User: The target is a Fis family transcriptional regulator from Lachnospiraceae.

Target sequence: MKGKHRVIVSTKRLKYDFEIRRNITIIQGDSATGKTTLVDMIREAVNNPSGASVDLVCDKKCFVLDGTLWKEQLAAVSDSIVFIDEGNEFIKTIEFSKFIQNTDNYYVIVTRESLPALPYSVEEIYGIKTSGKYGRLEQKFNEFYRI

Starting minibinder: QQEEREWIRQRQERLLRFYLFLQERLVFFQFWLEEAEKSGNRGAEEYEEFVEEAKERAAEVQRAYIELQRRLQ

Model: All structures and effects here come from comparing computer-predicted complexes, not from measurements.

User: Does Arg25→Leu + Arg57→His enhance the binder's grip on the target?

Model: No, predicted binding falls sharply. In helix 1, binder Arg25 hydrogen-bonds to the target's loop backbone at Pro116, Leu118 and Tyr120; in helix 2, Arg57 salt-bridges target Glu123. The variant has no reliable placement, and the starting design remains the current lead.

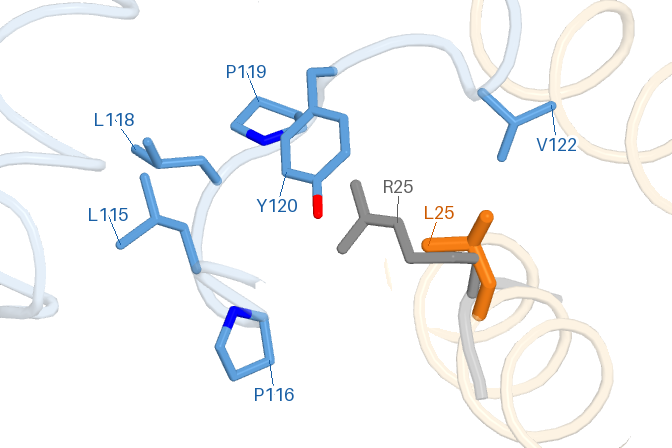
Arg25→Leu, overlaid on the earlier pose near target Pro116, Leu118 and Tyr120, with the old side chain gray, the new orange and the target blue. Throughout, dashed lines are the polar contacts of just the one model drawn; the description keeps to bonds found in a majority of the models.

User: Does Phe18→Ala retain, exceed or fall short of the current lead's binding?

Model: It is predicted to exceed it and becomes the current lead. In helix 1, phenylalanine touches target Phe141 and Phe144, alanine only Phe144. Binder Phe21 and Arg57 make new contacts with target Phe141, suggesting that the ring was crowding them.

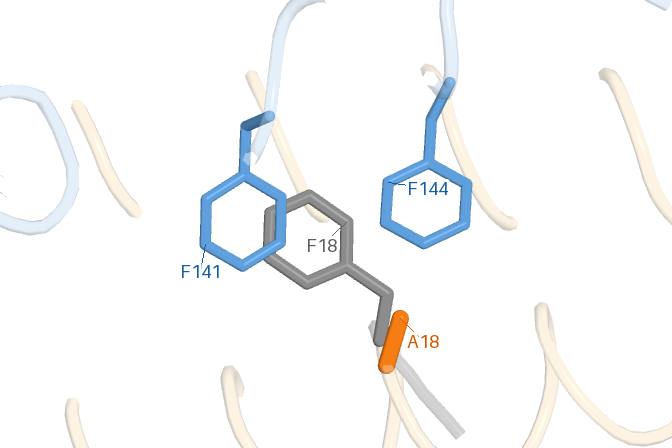
Phe18→Ala beside target Phe141 and Phe144.

User: Evaluate Arg25→Leu + Glu46→Arg.

Model: It probably underperforms the current lead badly, with no dependable docking. Leucine cannot supply Arg25's hydrogen bonds, and the helix 2 substitution reverses a charge that paired with target Arg22.

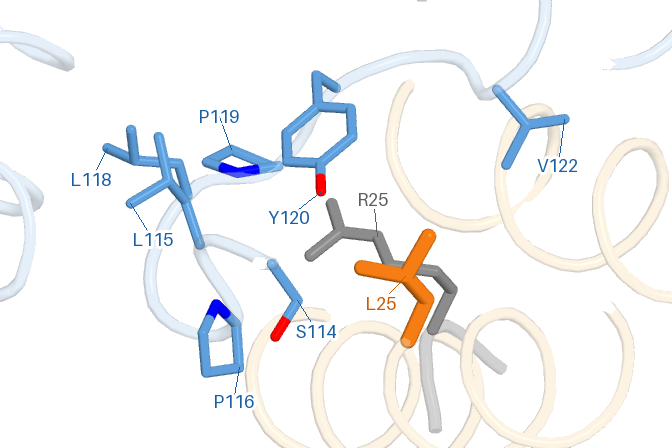
Arg25→Leu beside target Pro116, Leu118 and Tyr120.

User: Does Arg25→Gln + Glu49→Pro enhance binding?

Model: No, modelled binding is much weaker. Of Arg25's backbone bonds, glutamine keeps only that to target Tyr120. Proline gives up Glu49's salt bridge to target Arg22 and may distort helix 2.

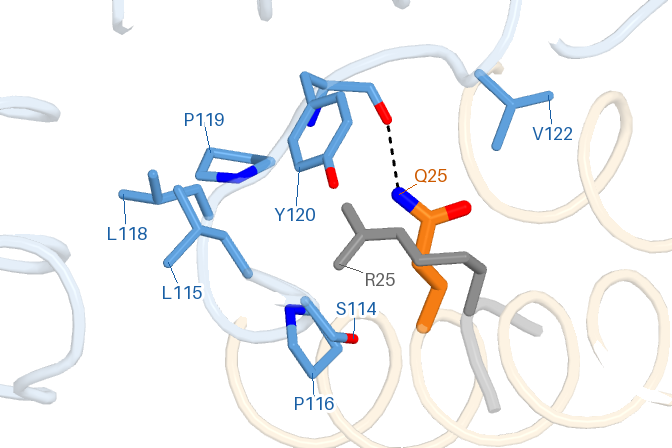
Arg25→Gln beside target Pro116, Leu118 and Tyr120.

User: Does Arg57→Gln + Glu60→Tyr measure up to the current lead?

Model: It falls far short in the prediction. Glutamine rests against target Tyr145 but loses Arg57's bonds to target Glu123, Phe141 and Asn142. Binder Tyr60 leaves target Tyr145 and only grazes Arg146 and Ile147.

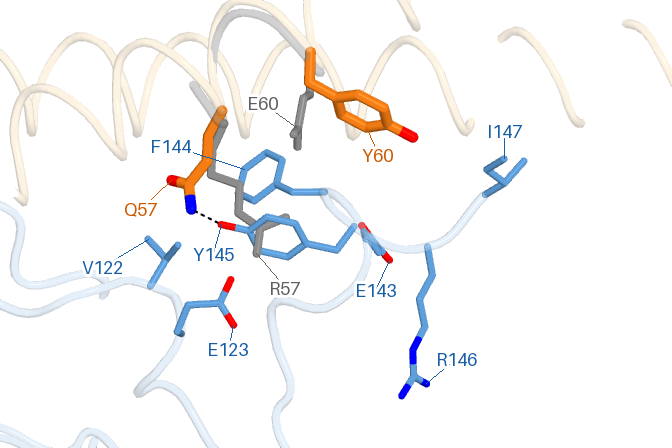
Arg57→Gln + Glu60→Tyr near target Glu123 and Tyr145, with the old binder overlaid on the new pose.

User: Evaluate Glu24→Tyr + Glu53→Asp.

Model: It probably does far worse, and its position is uncertain. Binder Glu24 lay against target Pro116, while Glu53 bonded to target Arg22 and Ser121. Aspartate may be too short, or tyrosine too bulky.

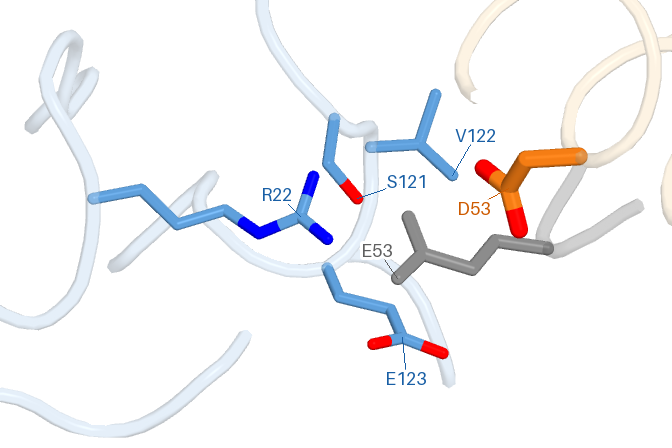
Glu53→Asp beside target Arg22, Ser121 and Glu123.

User: Does Phe28→Tyr + Glu46→Ser enhance binding?

Model: No, expected binding drops. Either ring sits against target Pro116 and Ala117. Serine loses Glu46's bonds to target Met1 and Arg22, a plausible but unisolated cause.

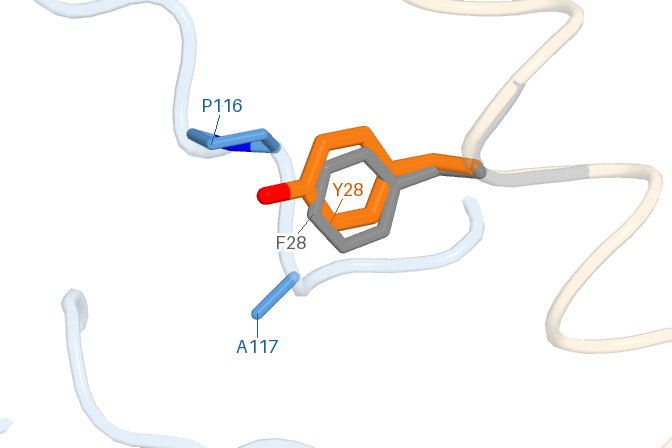
Phe28→Tyr beside target Pro116 and Ala117.

User: Does Phe50→Arg retain the current lead's binding?

Model: It is predicted to fall far short, with no convincing complex. Binder Phe50, in helix 2, nestles against target Arg22, Pro119, Tyr120 and Ser121. This patch seems to prefer a ring, and Arg22 may repel another positive charge.

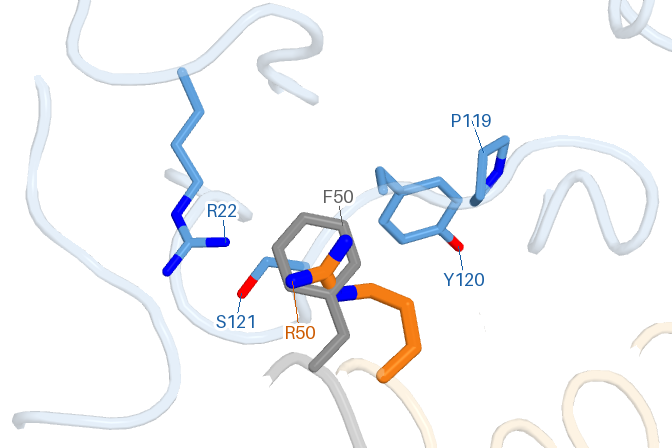
Phe50→Arg beside target Arg22 and Pro119 through Ser121.

User: Evaluate Arg25→Phe.

Model: It probably underperforms severely, finding no clear docking position. This lone substitution shows that binder Arg25 matters, presumably because the target loop's backbone needs hydrogen-bond donors that phenylalanine's ring lacks.

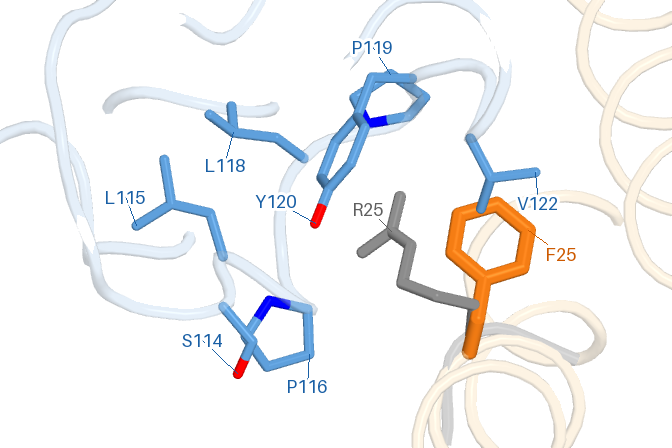
Arg25→Phe beside target Pro116, Leu118 and Tyr120.

User: Does Arg11→Ala + Leu22→Ala enhance binding?

Model: No, predicted binding declines steeply and the placement is unresolved. In helix 1, Arg11 bonded to target Arg146's backbone, and Leu22 covered target Val122 and Phe141. Alanine is probably too small for either role.

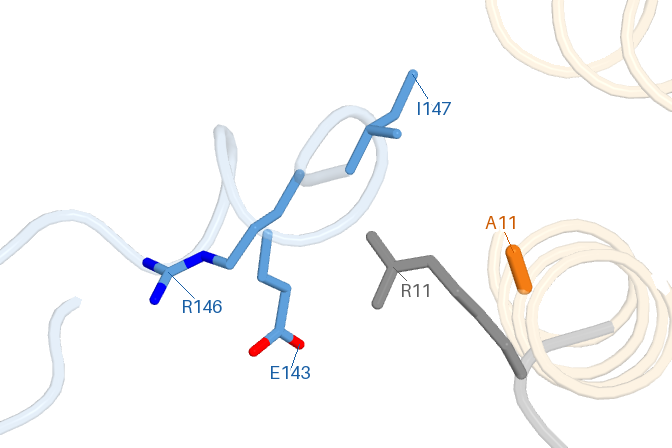
Arg11→Ala near target Glu143, Arg146 and Ile147.

User: How does Gly43→Leu + Phe50→Tyr compare with the current lead?

Model: It exceeds it in the prediction and takes its place. Leucine, in helix 2, reaches target Gln101, where glycine had no stable contact. Tyrosine keeps a ring against target Arg22, Tyr120 and Ser121. Binder Trp32 also gains contacts with target Ser97 and Gln101, though binder Glu46 loses its salt bridge. Neither substitution can be credited alone.

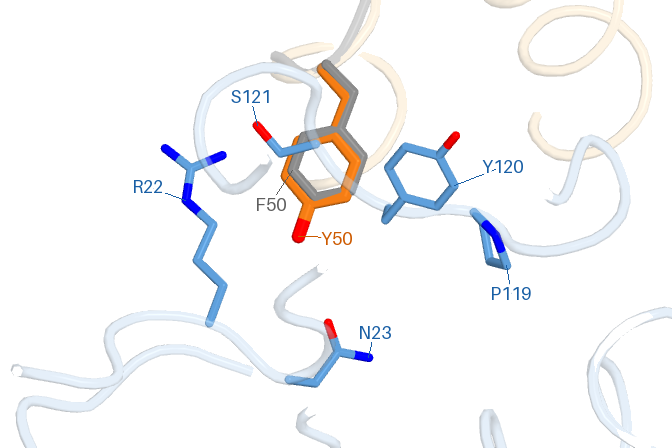
Phe50→Tyr beside target Arg22, Tyr120 and Ser121.

User: Evaluate Phe29→His + Glu53→Phe.

Model: It probably matches the current lead, which stays. Histidine, in helix 1, still touches target Pro119 and adds a bond to target Tyr120's backbone. Phenylalanine forfeits Glu53's bonds to target Arg22 and Ser121, while binder Glu46 regains its Arg22 salt bridge. Gains and losses may cancel.

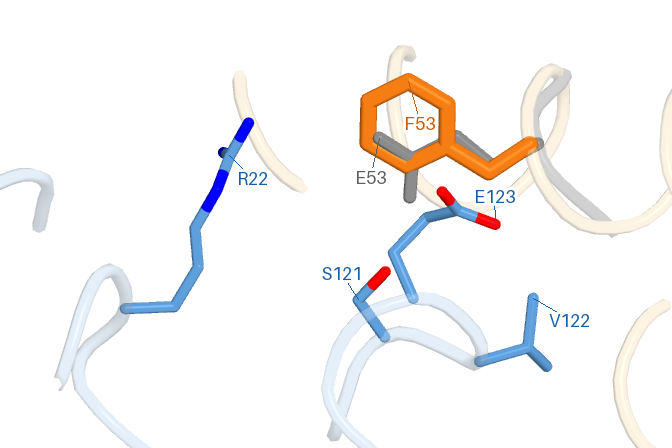
Glu53→Phe beside target Arg22, Ser121 and Glu123.

User: Does Phe29→Asn + Glu60→Arg enhance binding?

Model: Yes, predicted binding improves, making this the current lead. Asparagine trades contact with target Pro119 for a bond to target Tyr120's backbone, which binder Arg25 relinquishes. Arginine stays against target Tyr145 without Glu60's hydrogen bond. Binder Arg11 gains backbone bonds to target Glu143 and Arg146, and binder Glu24 bonds to target Ser114. The benefit may be partly indirect.

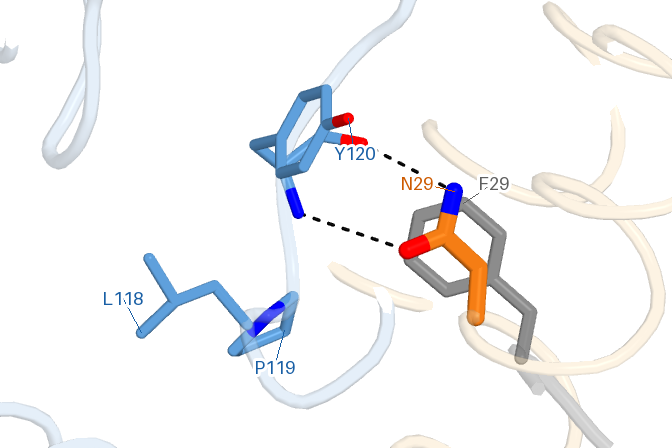
Phe29→Asn beside target Pro119 and Tyr120.

User: Does Trp7→Val + Arg57→Trp retain the current lead's binding?

Model: It roughly retains it in the prediction, without displacing the lead. Binder position 7 makes no lasting contact either way. Trp57, like arginine, lies against target Val122, Phe141 and Tyr145, and a hydrogen bond to target Glu123 replaces the salt bridge. A large donor side chain may suffice here.

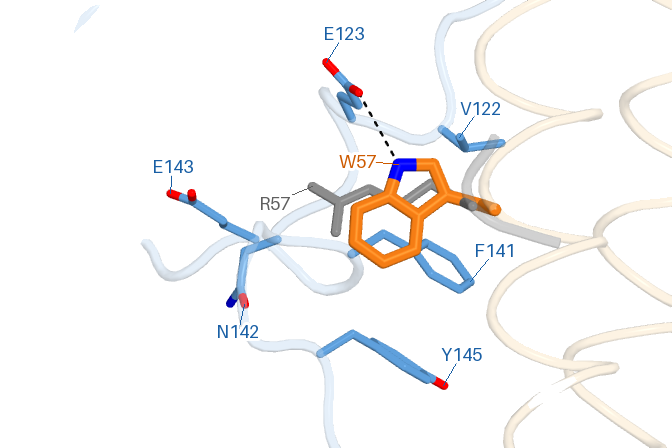
Arg57→Trp among target Val122, Glu123, Phe141 and Tyr145.

User: Evaluate Arg25→Glu + Asn41→Glu.

Model: It probably underperforms. Binder Glu25 bonds to target Ser114 and Tyr120 but cannot donate to the Pro116 and Leu118 backbone, so compensation seems only partial. In the binder's loop, position 41 loses its faint contact with target Gln101 and Asn102.

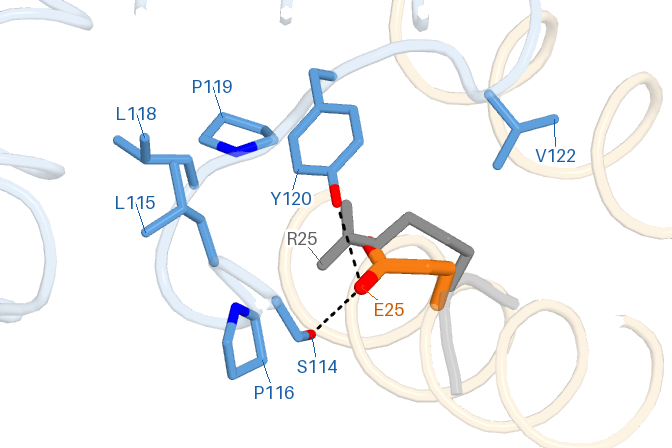
Arg25→Glu beside target Ser114, Pro116, Leu118 and Tyr120.

User: Does Phe21→Glu + Tyr50→Lys enhance binding?

Model: No, computed binding is far weaker, without a trustworthy arrangement. Binder Phe21 covered target Ser114, Ile125 and Phe141, a largely greasy patch likely to disfavor charge. Lysine replaces the ring beside target Arg22 with a like charge.

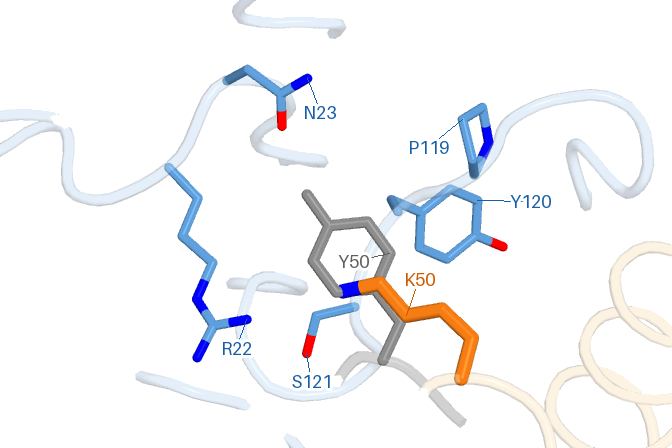
Tyr50→Lys beside target Arg22 and Pro119 through Ser121.

User: Does Arg25→Gln + Tyr50→Leu measure up to the current lead?

Model: It is predicted to fall far short. Glutamine bonds to target Tyr120's backbone instead of Pro116 and Leu118. Leucine keeps target Pro119 through Ser121 but misses Arg22, and binder Phe21 leaves target Ile125 and Phe141.

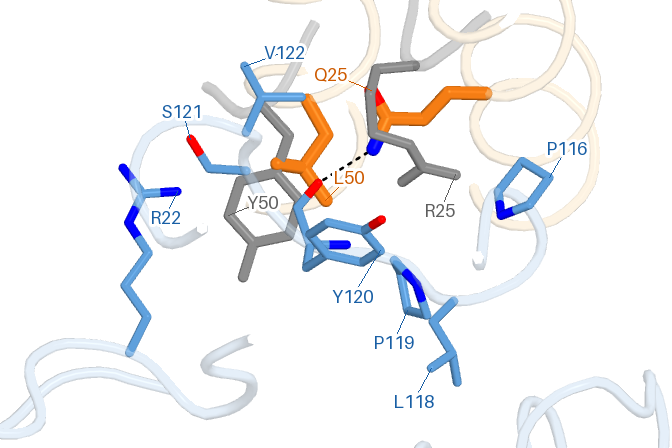
Arg25→Gln + Tyr50→Leu near target Arg22, Pro116 and Tyr120.

User: Evaluate Ala18→Arg + Ala54→Val.

Model: It probably underperforms. Arginine still touches target Phe144, and valine fits more closely against target Val122. However, binder Leu22 loses that Val122 contact, and binder Arg11 loses bonds to target Glu143 and Arg146. Added bulk may push these neighbors aside.

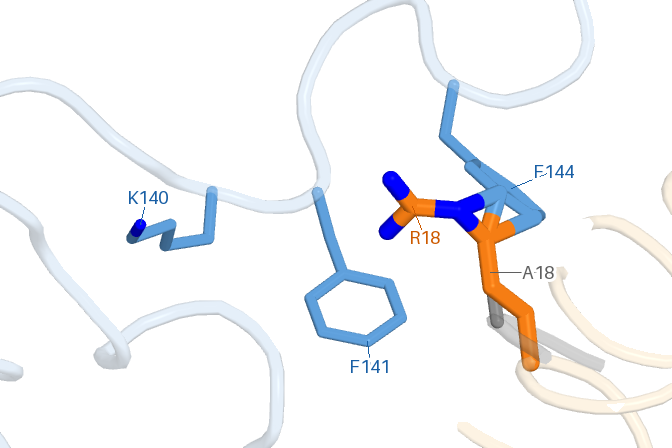
Ala18→Arg beside target Phe141 and Phe144.

User: Which design is best overall, and what does this target want?

Model: The best carries Phe18→Ala + Phe29→Asn + Gly43→Leu + Phe50→Tyr + Glu60→Arg. It has a confidently modelled interface and is predicted to bind far better than the start.

Final sequence: QQEEREWIRQRQERLLRAYLFLQERLVFNQFWLEEAEKSGNRLAEEYEEYVEEAKERAARVQRAYIELQRRLQ

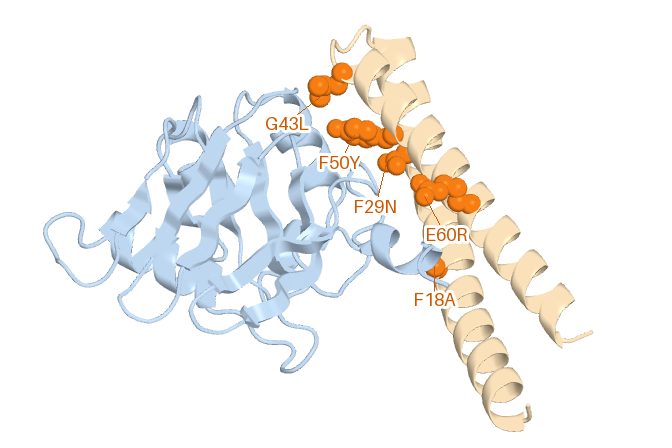
The final complex, with the target pale blue, the binder pale orange and side chains differing from the start as orange spheres.

The predictions favor binder Arg25 donating hydrogen bonds to the target's Pro116 and Leu118 backbone, an aromatic ring at binder position 50 beside target Arg22, and a small residue at binder position 18.

With less certainty, since these changed in pairs, they favor hydrophobic Phe21 and Leu22 over target Phe141, Leu43 against target Gln101, and Asn29 bonding to target Tyr120. They also favor Arg11 along the target's C-terminal backbone, arginine or tryptophan at binder position 57 near target Glu123, and Arg60 against target Tyr145.

In the binder, they disfavor replacing Arg25, putting positive charge at position 50, adding bulk at position 18 and, more tentatively, placing proline within helix 2.